The starting design was an antibody Fv modelled against a bacterial lactoylglutathione lyase, with its heavy chain (HC) lying along one of the target's β-strands and its light chain (LC) over the adjoining loop and nearby surface. All structures and outcomes described here were computed, and none was measured at the bench. Residues are numbered sequentially along each chain, without an antibody numbering scheme.

Target sequence: MLRTDHVALPVSDMDEAIKFYVEKLGLPLLSREVDPVQQEEFTFLALEGGNLELLKSLAHPFEKPQLKPPYCPHLALATEDMTATLKLIEEQHLPIVTGPLKIEDKVTWLYIADPDNNVIEFVQWLAQ

Starting design: VH: EVTLKESGPALVKPTQTLTLTCTFSGFSFDVKGDGLGWIRQPPGKALEWLANIYSNDKKNYNPSLKNRLTISKDTSKNQVVLTMTNMDPVDTATYYCARATSSFNDVWGQGTMVTVSS VL: DIQMTQSPSSLSASVGDRVTITCLASEDIEGYLAWYQQKPGKAPKLLIYAANALRSGVPSRFSGSGSGTDYTLTISSLQPEDFATYYCQQVLGSSYTFGGGTKVEIK

Predicted starting complex, target first:
Amino acid sequence: MLRTDHVALPVSDMDEAIKFYVEKLGLPLLSREVDPVQQEEFTFLALEGGNLELLKSLAHPFEKPQLKPPYCPHLALATEDMTATLKLIEEQHLPIVTGPLKIEDKVTWLYIADPDNNVIEFVQWLAQ
Amino acid sequence: EVTLKESGPALVKPTQTLTLTCTFSGFSFDVKGDGLGWIRQPPGKALEWLANIYSNDKKNYNPSLKNRLTISKDTSKNQVVLTMTNMDPVDTATYYCARATSSFNDVWGQGTMVTVSS
Amino acid sequence: DIQMTQSPSSLSASVGDRVTITCLASEDIEGYLAWYQQKPGKAPKLLIYAANALRSGVPSRFSGSGSGTDYTLTISSLQPEDFATYYCQQVLGSSYTFGGGTKVEIK
Repeated sequence: MLRTDHVALPVSDMDEAIKFYVEKLGLPLLSREVDPVQQEEFTFLALEGGNLELLKSLAHPFEKPQLKPPYCPHLALATEDMTATLKLIEEQHLPIVTGPLKIEDKVTWLYIADPDNNVIEFVQWLAQ
Repeated sequence: EVTLKESGPALVKPTQTLTLTCTFSGFSFDVKGDGLGWIRQPPGKALEWLANIYSNDKKNYNPSLKNRLTISKDTSKNQVVLTMTNMDPVDTATYYCARATSSFNDVWGQGTMVTVSS
Repeated sequence: DIQMTQSPSSLSASVGDRVTITCLASEDIEGYLAWYQQKPGKAPKLLIYAANALRSGVPSRFSGSGSGTDYTLTISSLQPEDFATYYCQQVLGSSYTFGGGTKVEIK
């Protein structure tokens, strides 16, 4: 039986990435490890139903992706309070890519970018 | 913000036991891959690693000093403690606490000078 | 126990010079090597980890290279703030040995 273990996002600077996801977004830090043999640095953060991996190659230069529609791939995180999420975004100066967007009485969402242009979606579903 | 601060006596007599405390903040010492260790430096001399302790309570000691060293942690106080027995004037040094990420010392305290003298 | 032989023990250089510092390990350390900079009266600072990875905020004139037993720290164009003592440290296994240090002085 397959289940979610983790999703990985590439990062260029692990300290800056941890500042973004742990300090600003409040995701719990589970591990941070360096593997000189595989030439990787990797950090695991807790999500419900699996983990987020931040992955830095020590062997290959980072190429920052361009932000262009349809803004994929992205990681979507559910919020129960979009107003509080927007306040967090403003207080922490998180770059909005687009949104808030909505489908009336159904869903509201927006996209932000991390320091390496990984796209993160916040989504609030209104129907049960 | 990870911060580390060493505390302990500035002066110790020969044969006495040195106890040093590192008080840390900005991490909860429960992250896999996190460790905290002690390094010393005699005046004008090279750095010498003493001991590390990791979040899972694994401990590593400098083999030449292992019979004199004990490292422990008290996560309820955010502290790591180093004990070094049978102090001698050659042990006069600045003692540093440092965090280890996969054993790489990425954050250092300011150090505390310990003089061993009659 | 893995011994680290760092060379030279001291060197004199001018601003703008390329500086190279070498560490030799007594056995293969598989890239588990760090480089630190220390200024007088201050704690060391991590420059390079995993032999070649630059710590966040460290200027790009610093670089690390090597594998196996032979490792090198290079400063491509020495700046006034780079006059300091540099240490390598191996962190393979359960003993974490420092090199003897290299003092970089103004000529």

In CDR-H1, HC Val31 rested against target Leu29 and Ser31. HC Lys32 paired its backbone with that of target Leu30 and Arg32, touched Ser31 and formed a salt bridge with Glu33. In CDR-H3, HC Thr101 lay against target Arg32, with the like charge of HC Arg99 close by, while HC Ser102 and Phe104 met target Val34.

LC Tyr32 and Ala50 covered target Pro36, LC Asn52 hydrogen-bonded to target Gln39, and LC Ala53 touched target Leu58. The framework residue LC Tyr49 reached target Val34, Glu41 and Lys56. LC Arg55 and Ser56 made polar contacts with target Asp15 and Asp13, respectively.

The first step, LC E30K, was expected to hurt binding severely. The original glutamate in CDR-L1 had only grazed target Pro36 and Val37, yet with lysine the Fv could not be placed reliably on the target. Such faint contacts did not explain the cost of reversing the charge, and the starting design remained the current lead.

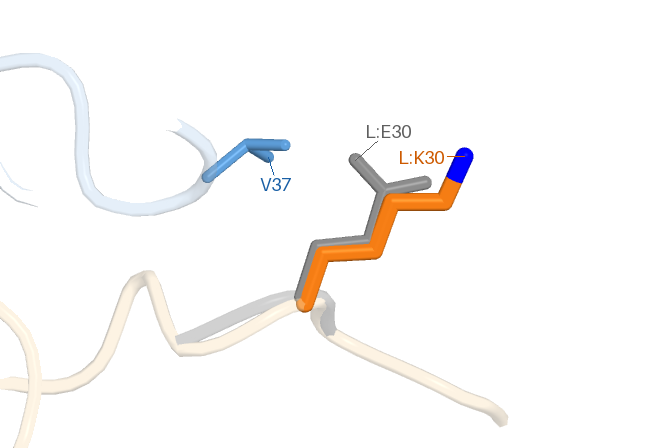
LC E30K laid onto the earlier pose near target Val37, with the old side chain in gray, the new one in orange and the target in blue. Dashes in these pictures mark polar contacts in a single prediction; the description keeps to bonds found in a majority of the models.

LC E30M, at the same position, was also expected to hurt badly and was dropped. Methionine is flexible and uncharged, but it too left the binding mode uncertain. This suggested that the problem lay in losing glutamate, more than in gaining a positive charge.

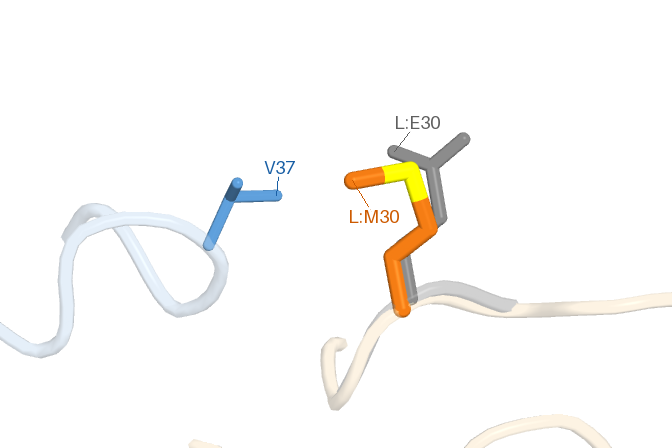
LC E30M superimposed on the earlier pose, beside target Val37.

HC D34L was expected to help, and it became the current lead. The CDR-H1 aspartate had made no lasting contact, whereas leucine settled against target Arg32, whose side chain offers a hydrocarbon stem below its charged tip. Elsewhere, LC Tyr49 gained contact with target Leu58, HC Lys32 lost its salt bridge to target Glu33, and LC Ser56 parted from target Asp15. The benefit could have come from the new packing or simply from removing aspartate, which is costly to shield from water.

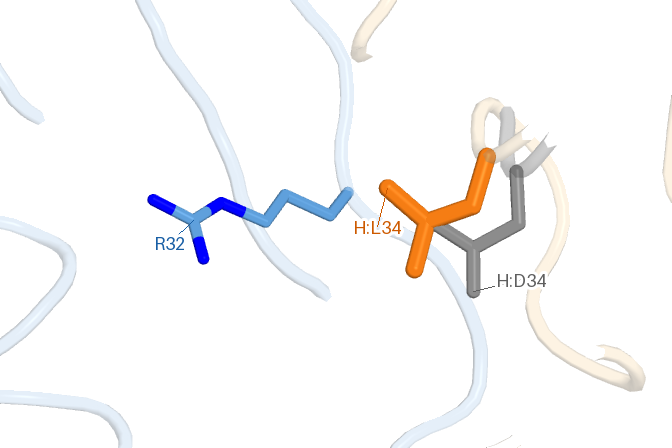
HC D34L beside target Arg32.

Next came HC K32I + LC Y96L, a pair expected to hurt greatly, so the current lead stood. HC Lys32 had supplied the backbone pairing with target Leu30 and Arg32, while LC Tyr96 in CDR-L3 had no consistent target partner. No dependable pose emerged for the variant. A branched isoleucine may have disturbed the pairing, or the tyrosine may have supported the Fv internally; the step could not separate these possibilities.

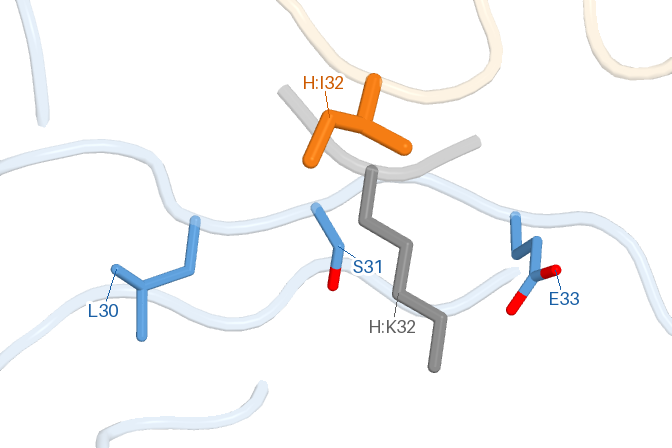
HC K32I with target Leu30, Ser31 and Glu33.

HC L34R was expected to make little difference, and leucine was retained. Arginine gave up the contact with target Arg32 and merely brushed target Leu29. Since two such different side chains performed alike, the earlier gain at this position probably owed more to removing aspartate than to leucine's particular fit.

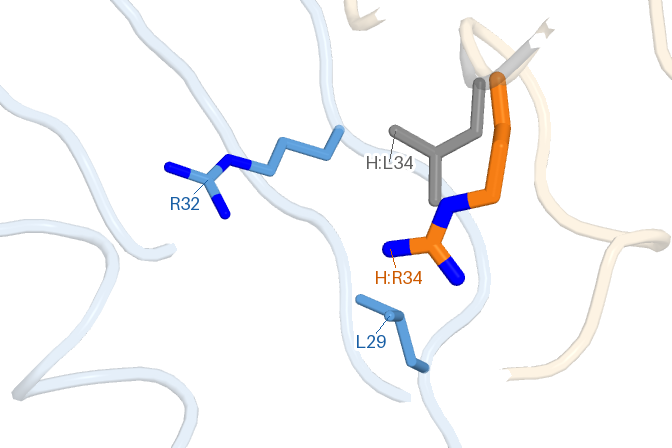
HC L34R with target Leu29 and Arg32.

The change HC V31L was expected to hurt sharply and was set aside. Valine had nestled against target Leu29 and Ser31, but with leucine the complex had no well-defined arrangement. Both residues are hydrophobic, so shape was the likely issue: leucine reaches farther and may have crowded the backbone pairing next door.

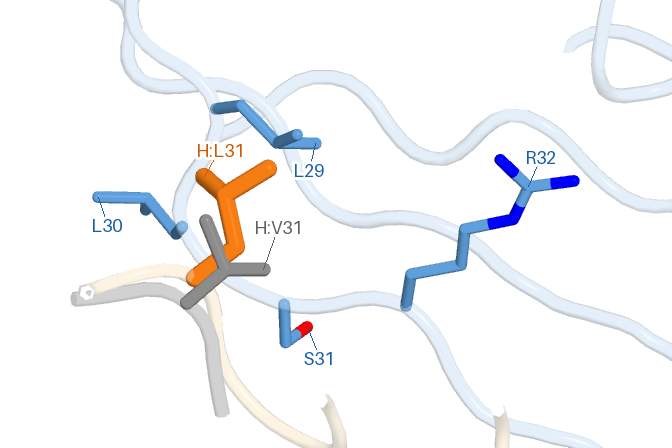
HC V31L laid onto the earlier pose, alongside target Leu29, Leu30, Ser31 and Arg32.

Together, HC F29L + LC Y32W were expected to help, and both entered the current lead. HC position 29 had no persistent contact with the target before or after. At LC position 32, tryptophan took over tyrosine's contact with target Pro36. Proline rings sit well against aromatic faces, and the broader indole may have offered a better one, although an indirect contribution from the HC change could not be excluded.

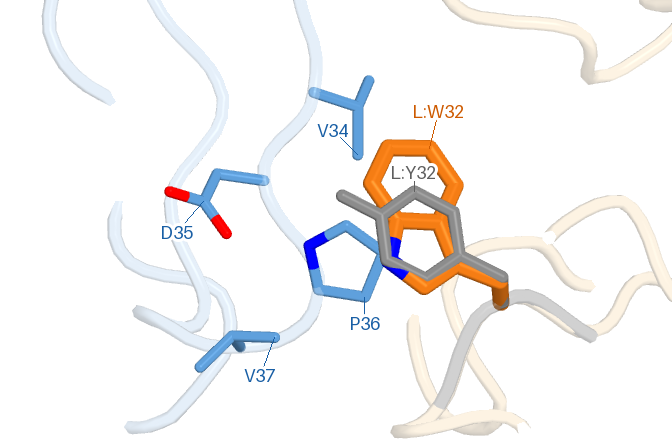
LC Y32W with target Val34, Asp35, Pro36 and Val37.

HC R99D + LC W32P was expected to hurt heavily and was not kept. Aspartate might in principle have relieved the repulsion between HC Arg99 and target Arg32, but the variant gave no trustworthy pose in which to see this. Proline meanwhile removed the aromatic face over target Pro36 and could have distorted CDR-L1. Either change might have been responsible.

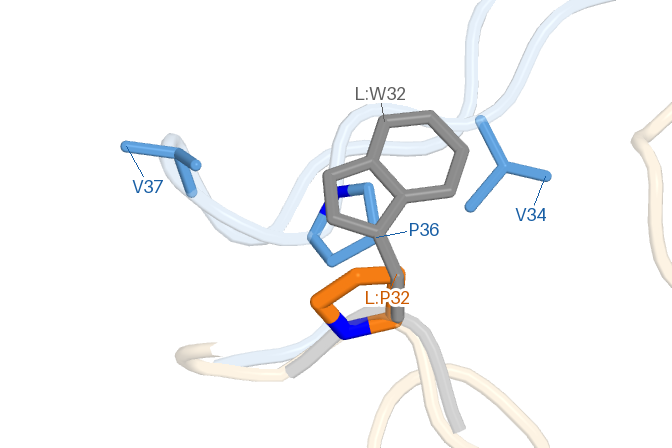
LC W32P superimposed on the earlier pose, near target Val34, Pro36 and Val37.

The following step, HC V31Y + HC G33W, was expected to hurt a great deal, leaving the current lead in place. Valine had fitted against target Leu29 and Ser31, and glycine had skimmed target Arg32 and Glu33. With large rings on both sides of HC Lys32, the Fv's placement became uncertain, plausibly because the loop could no longer approach the strand closely.

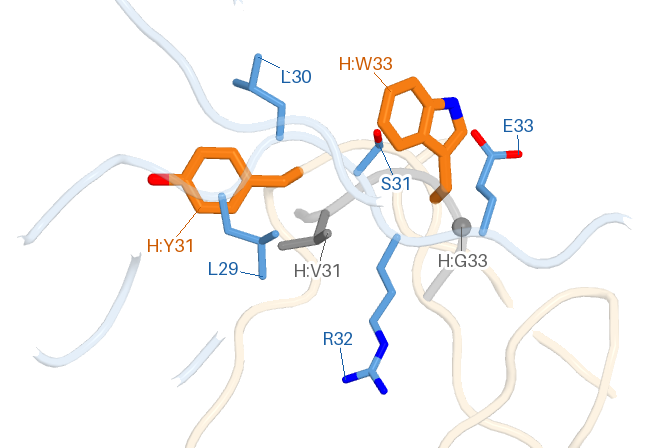
HC V31Y + HC G33W laid onto the earlier pose, along target Leu29 through Glu33.

For HC V31Y + HC T101H, the expectation was again that binding would be badly hurt, and neither was carried forward. The old contacts, valine with target Leu29 and Ser31 and threonine with target Arg32, gave way to an unresolved pose. Extra bulk at HC position 31 was a reasonable suspect, but histidine's own effect remained unknown.

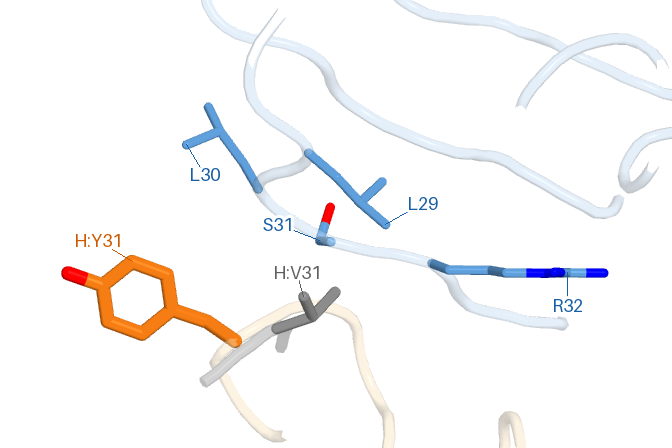
HC V31Y overlaid on the earlier pose, with target Leu29 through Arg32.

HC V31L + LC E30I was expected to hurt severely and was discarded. It replaced the valine beside target Leu29 and Ser31 and the glutamate at the fringe of target Pro36 and Val37, and no convincing complex resulted. HC V31L had already been damaging alone, so this step said little about isoleucine.

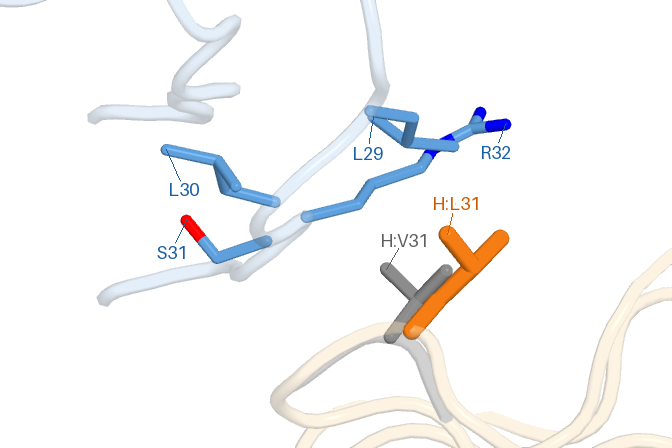
HC V31L placed on the earlier pose, with target Leu29 through Arg32.

The pair HC T101I + LC N52L was expected to help and joined the current lead. Isoleucine kept threonine's branched shape and its contact with target Arg32 while offering more nonpolar surface. In CDR-L2, leucine exchanged asparagine's hydrogen bond to target Gln39 for a packing contact, and Gln39 gained a hydrogen bond to the backbone of LC Ala50. The glutamine thus kept a polar partner, which may have made the exchange affordable. The gain came despite HC Asp106 now lying near the similarly charged target Asp15, and it could not be assigned to either change alone.

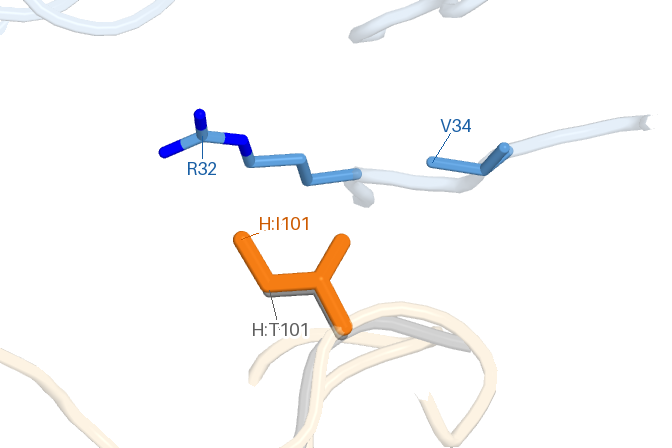
HC T101I with target Arg32 and Val34.

HC S102R + LC W32Y was expected to hurt, though less drastically than the earlier losses, and was not adopted. Serine had lain against target Val34 and hydrogen-bonded to its backbone; the much longer arginine lost that bond and scarcely reached the valine. The restored tyrosine still covered target Pro36, and HC Lys32 regained its salt bridge with target Glu33. The missing hydrogen bond, the smaller ring or both may have outweighed that recovery.

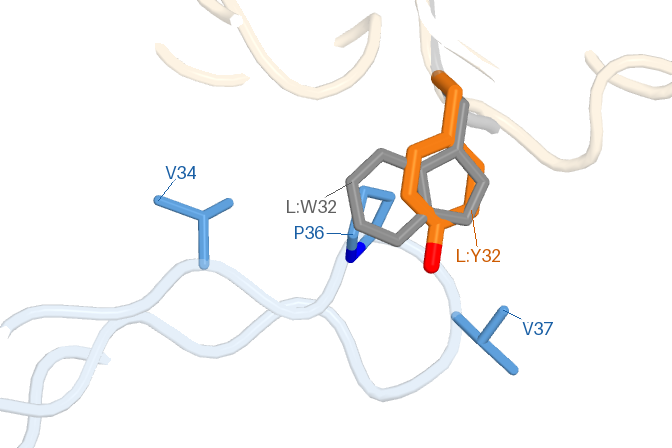
LC W32Y with target Val34, Pro36 and Val37.

On its own, LC Y49A was expected to hurt greatly, so tyrosine stayed. It had lain against target Val34, Glu41 and Leu58 and formed hydrogen bonds with target Glu41 and Lys56. Alanine, lacking both ring and hydroxyl, held no stable contact, and the Fv shifted on the target. This framework residue appeared to act as an anchor.

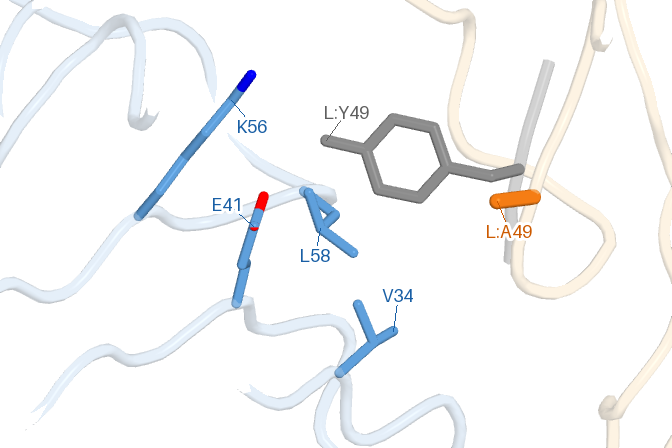
LC Y49A with target Val34, Glu41, Lys56 and Leu58.

HC K32Y was expected to hurt by a wide margin, and the current lead was unchanged. Lysine had touched target Ser31 and paired through its backbone with target Leu30 and Arg32. With tyrosine, the pose moved and this position lost its hold. Although tyrosine has the same backbone groups, its ring may have prevented them from lining up with the strand.

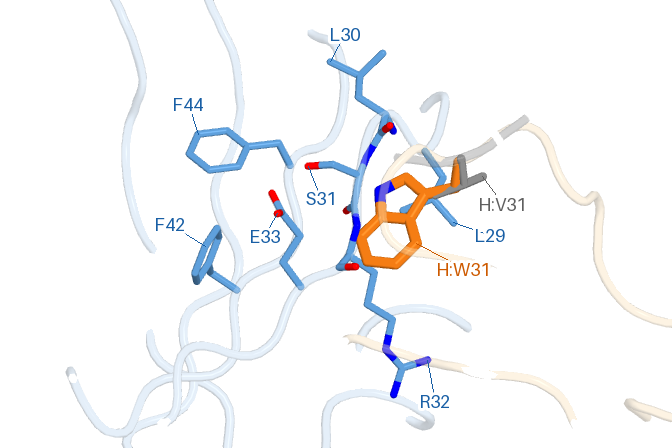

HC V31W laid onto the earlier pose.That substitution at HC position 32 was directly preceded, on the same current lead, by HC V31W + LC E30D, which was likewise expected to hurt severely and was not kept. A large indole replaced the valine against target Leu29 and Ser31, the acidic side chain near target Pro36 and Val37 was shortened, and no reliable pose remained. The result fitted crowding at HC position 31 and left open whether aspartate could stand in for glutamate. The current lead thus kept HC Val31, LC Glu30 and HC Lys32.



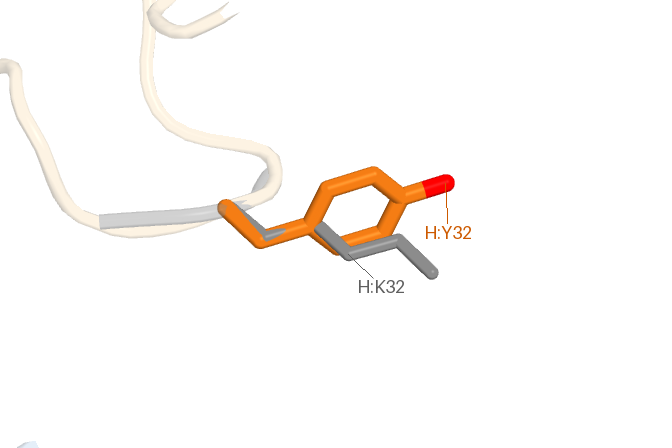
HC K32Y with the old binder laid onto the new pose, where no target residue is near enough to be drawn.

The best design overall carried HC F29L + HC D34L + HC T101I + LC Y32W + LC N52L. It was predicted to bind far better than the starting design, with a confidently modelled interface.

Final design: VH: EVTLKESGPALVKPTQTLTLTCTFSGFSLDVKGLGLGWIRQPPGKALEWLANIYSNDKKNYNPSLKNRLTISKDTSKNQVVLTMTNMDPVDTATYYCARAISSFNDVWGQGTMVTVSS VL: DIQMTQSPSSLSASVGDRVTITCLASEDIEGWLAWYQQKPGKAPKLLIYAALALRSGVPSRFSGSGSGTDYTLTISSLQPEDFATYYCQQVLGSSYTFGGGTKVEIK

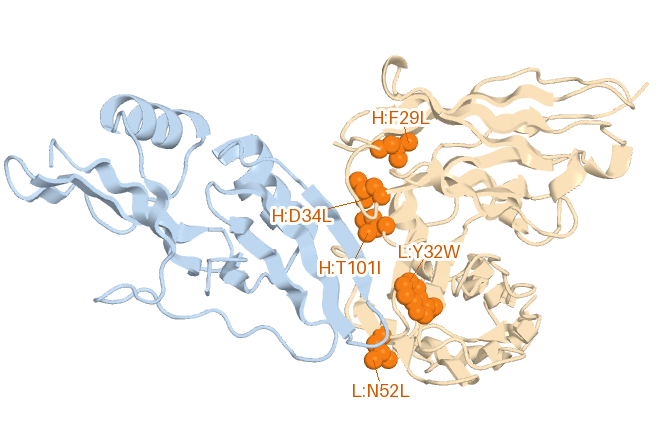
The final complex, with the target in pale blue, the binder in pale orange and the side chains that differ from the start as orange spheres.

The predictions favored a binder that lay closely along the target strand from Leu30 to Val34. That meant a compact valine at HC position 31, lysine at HC position 32 with its backbone paired to the strand, and probably a small hydrogen-bonding residue at HC position 102. Target Arg32 accepted aliphatic neighbors at HC positions 34 and 101, although arginine served about as well at position 34, where avoiding aspartate seemed to matter most.

On the light chain, the predictions favored tyrosine at position 49 for packing and hydrogen bonding around target Glu41, and an aromatic face at position 32 over target Pro36. Tryptophan there, and leucine at LC position 52 beside target Gln39, each belonged to a helpful pair. The changes to avoid were larger side chains at HC position 31, replacement of HC Lys32, truncation of LC Tyr49 and loss of LC Glu30, whose predicted importance its slight contacts did not explain.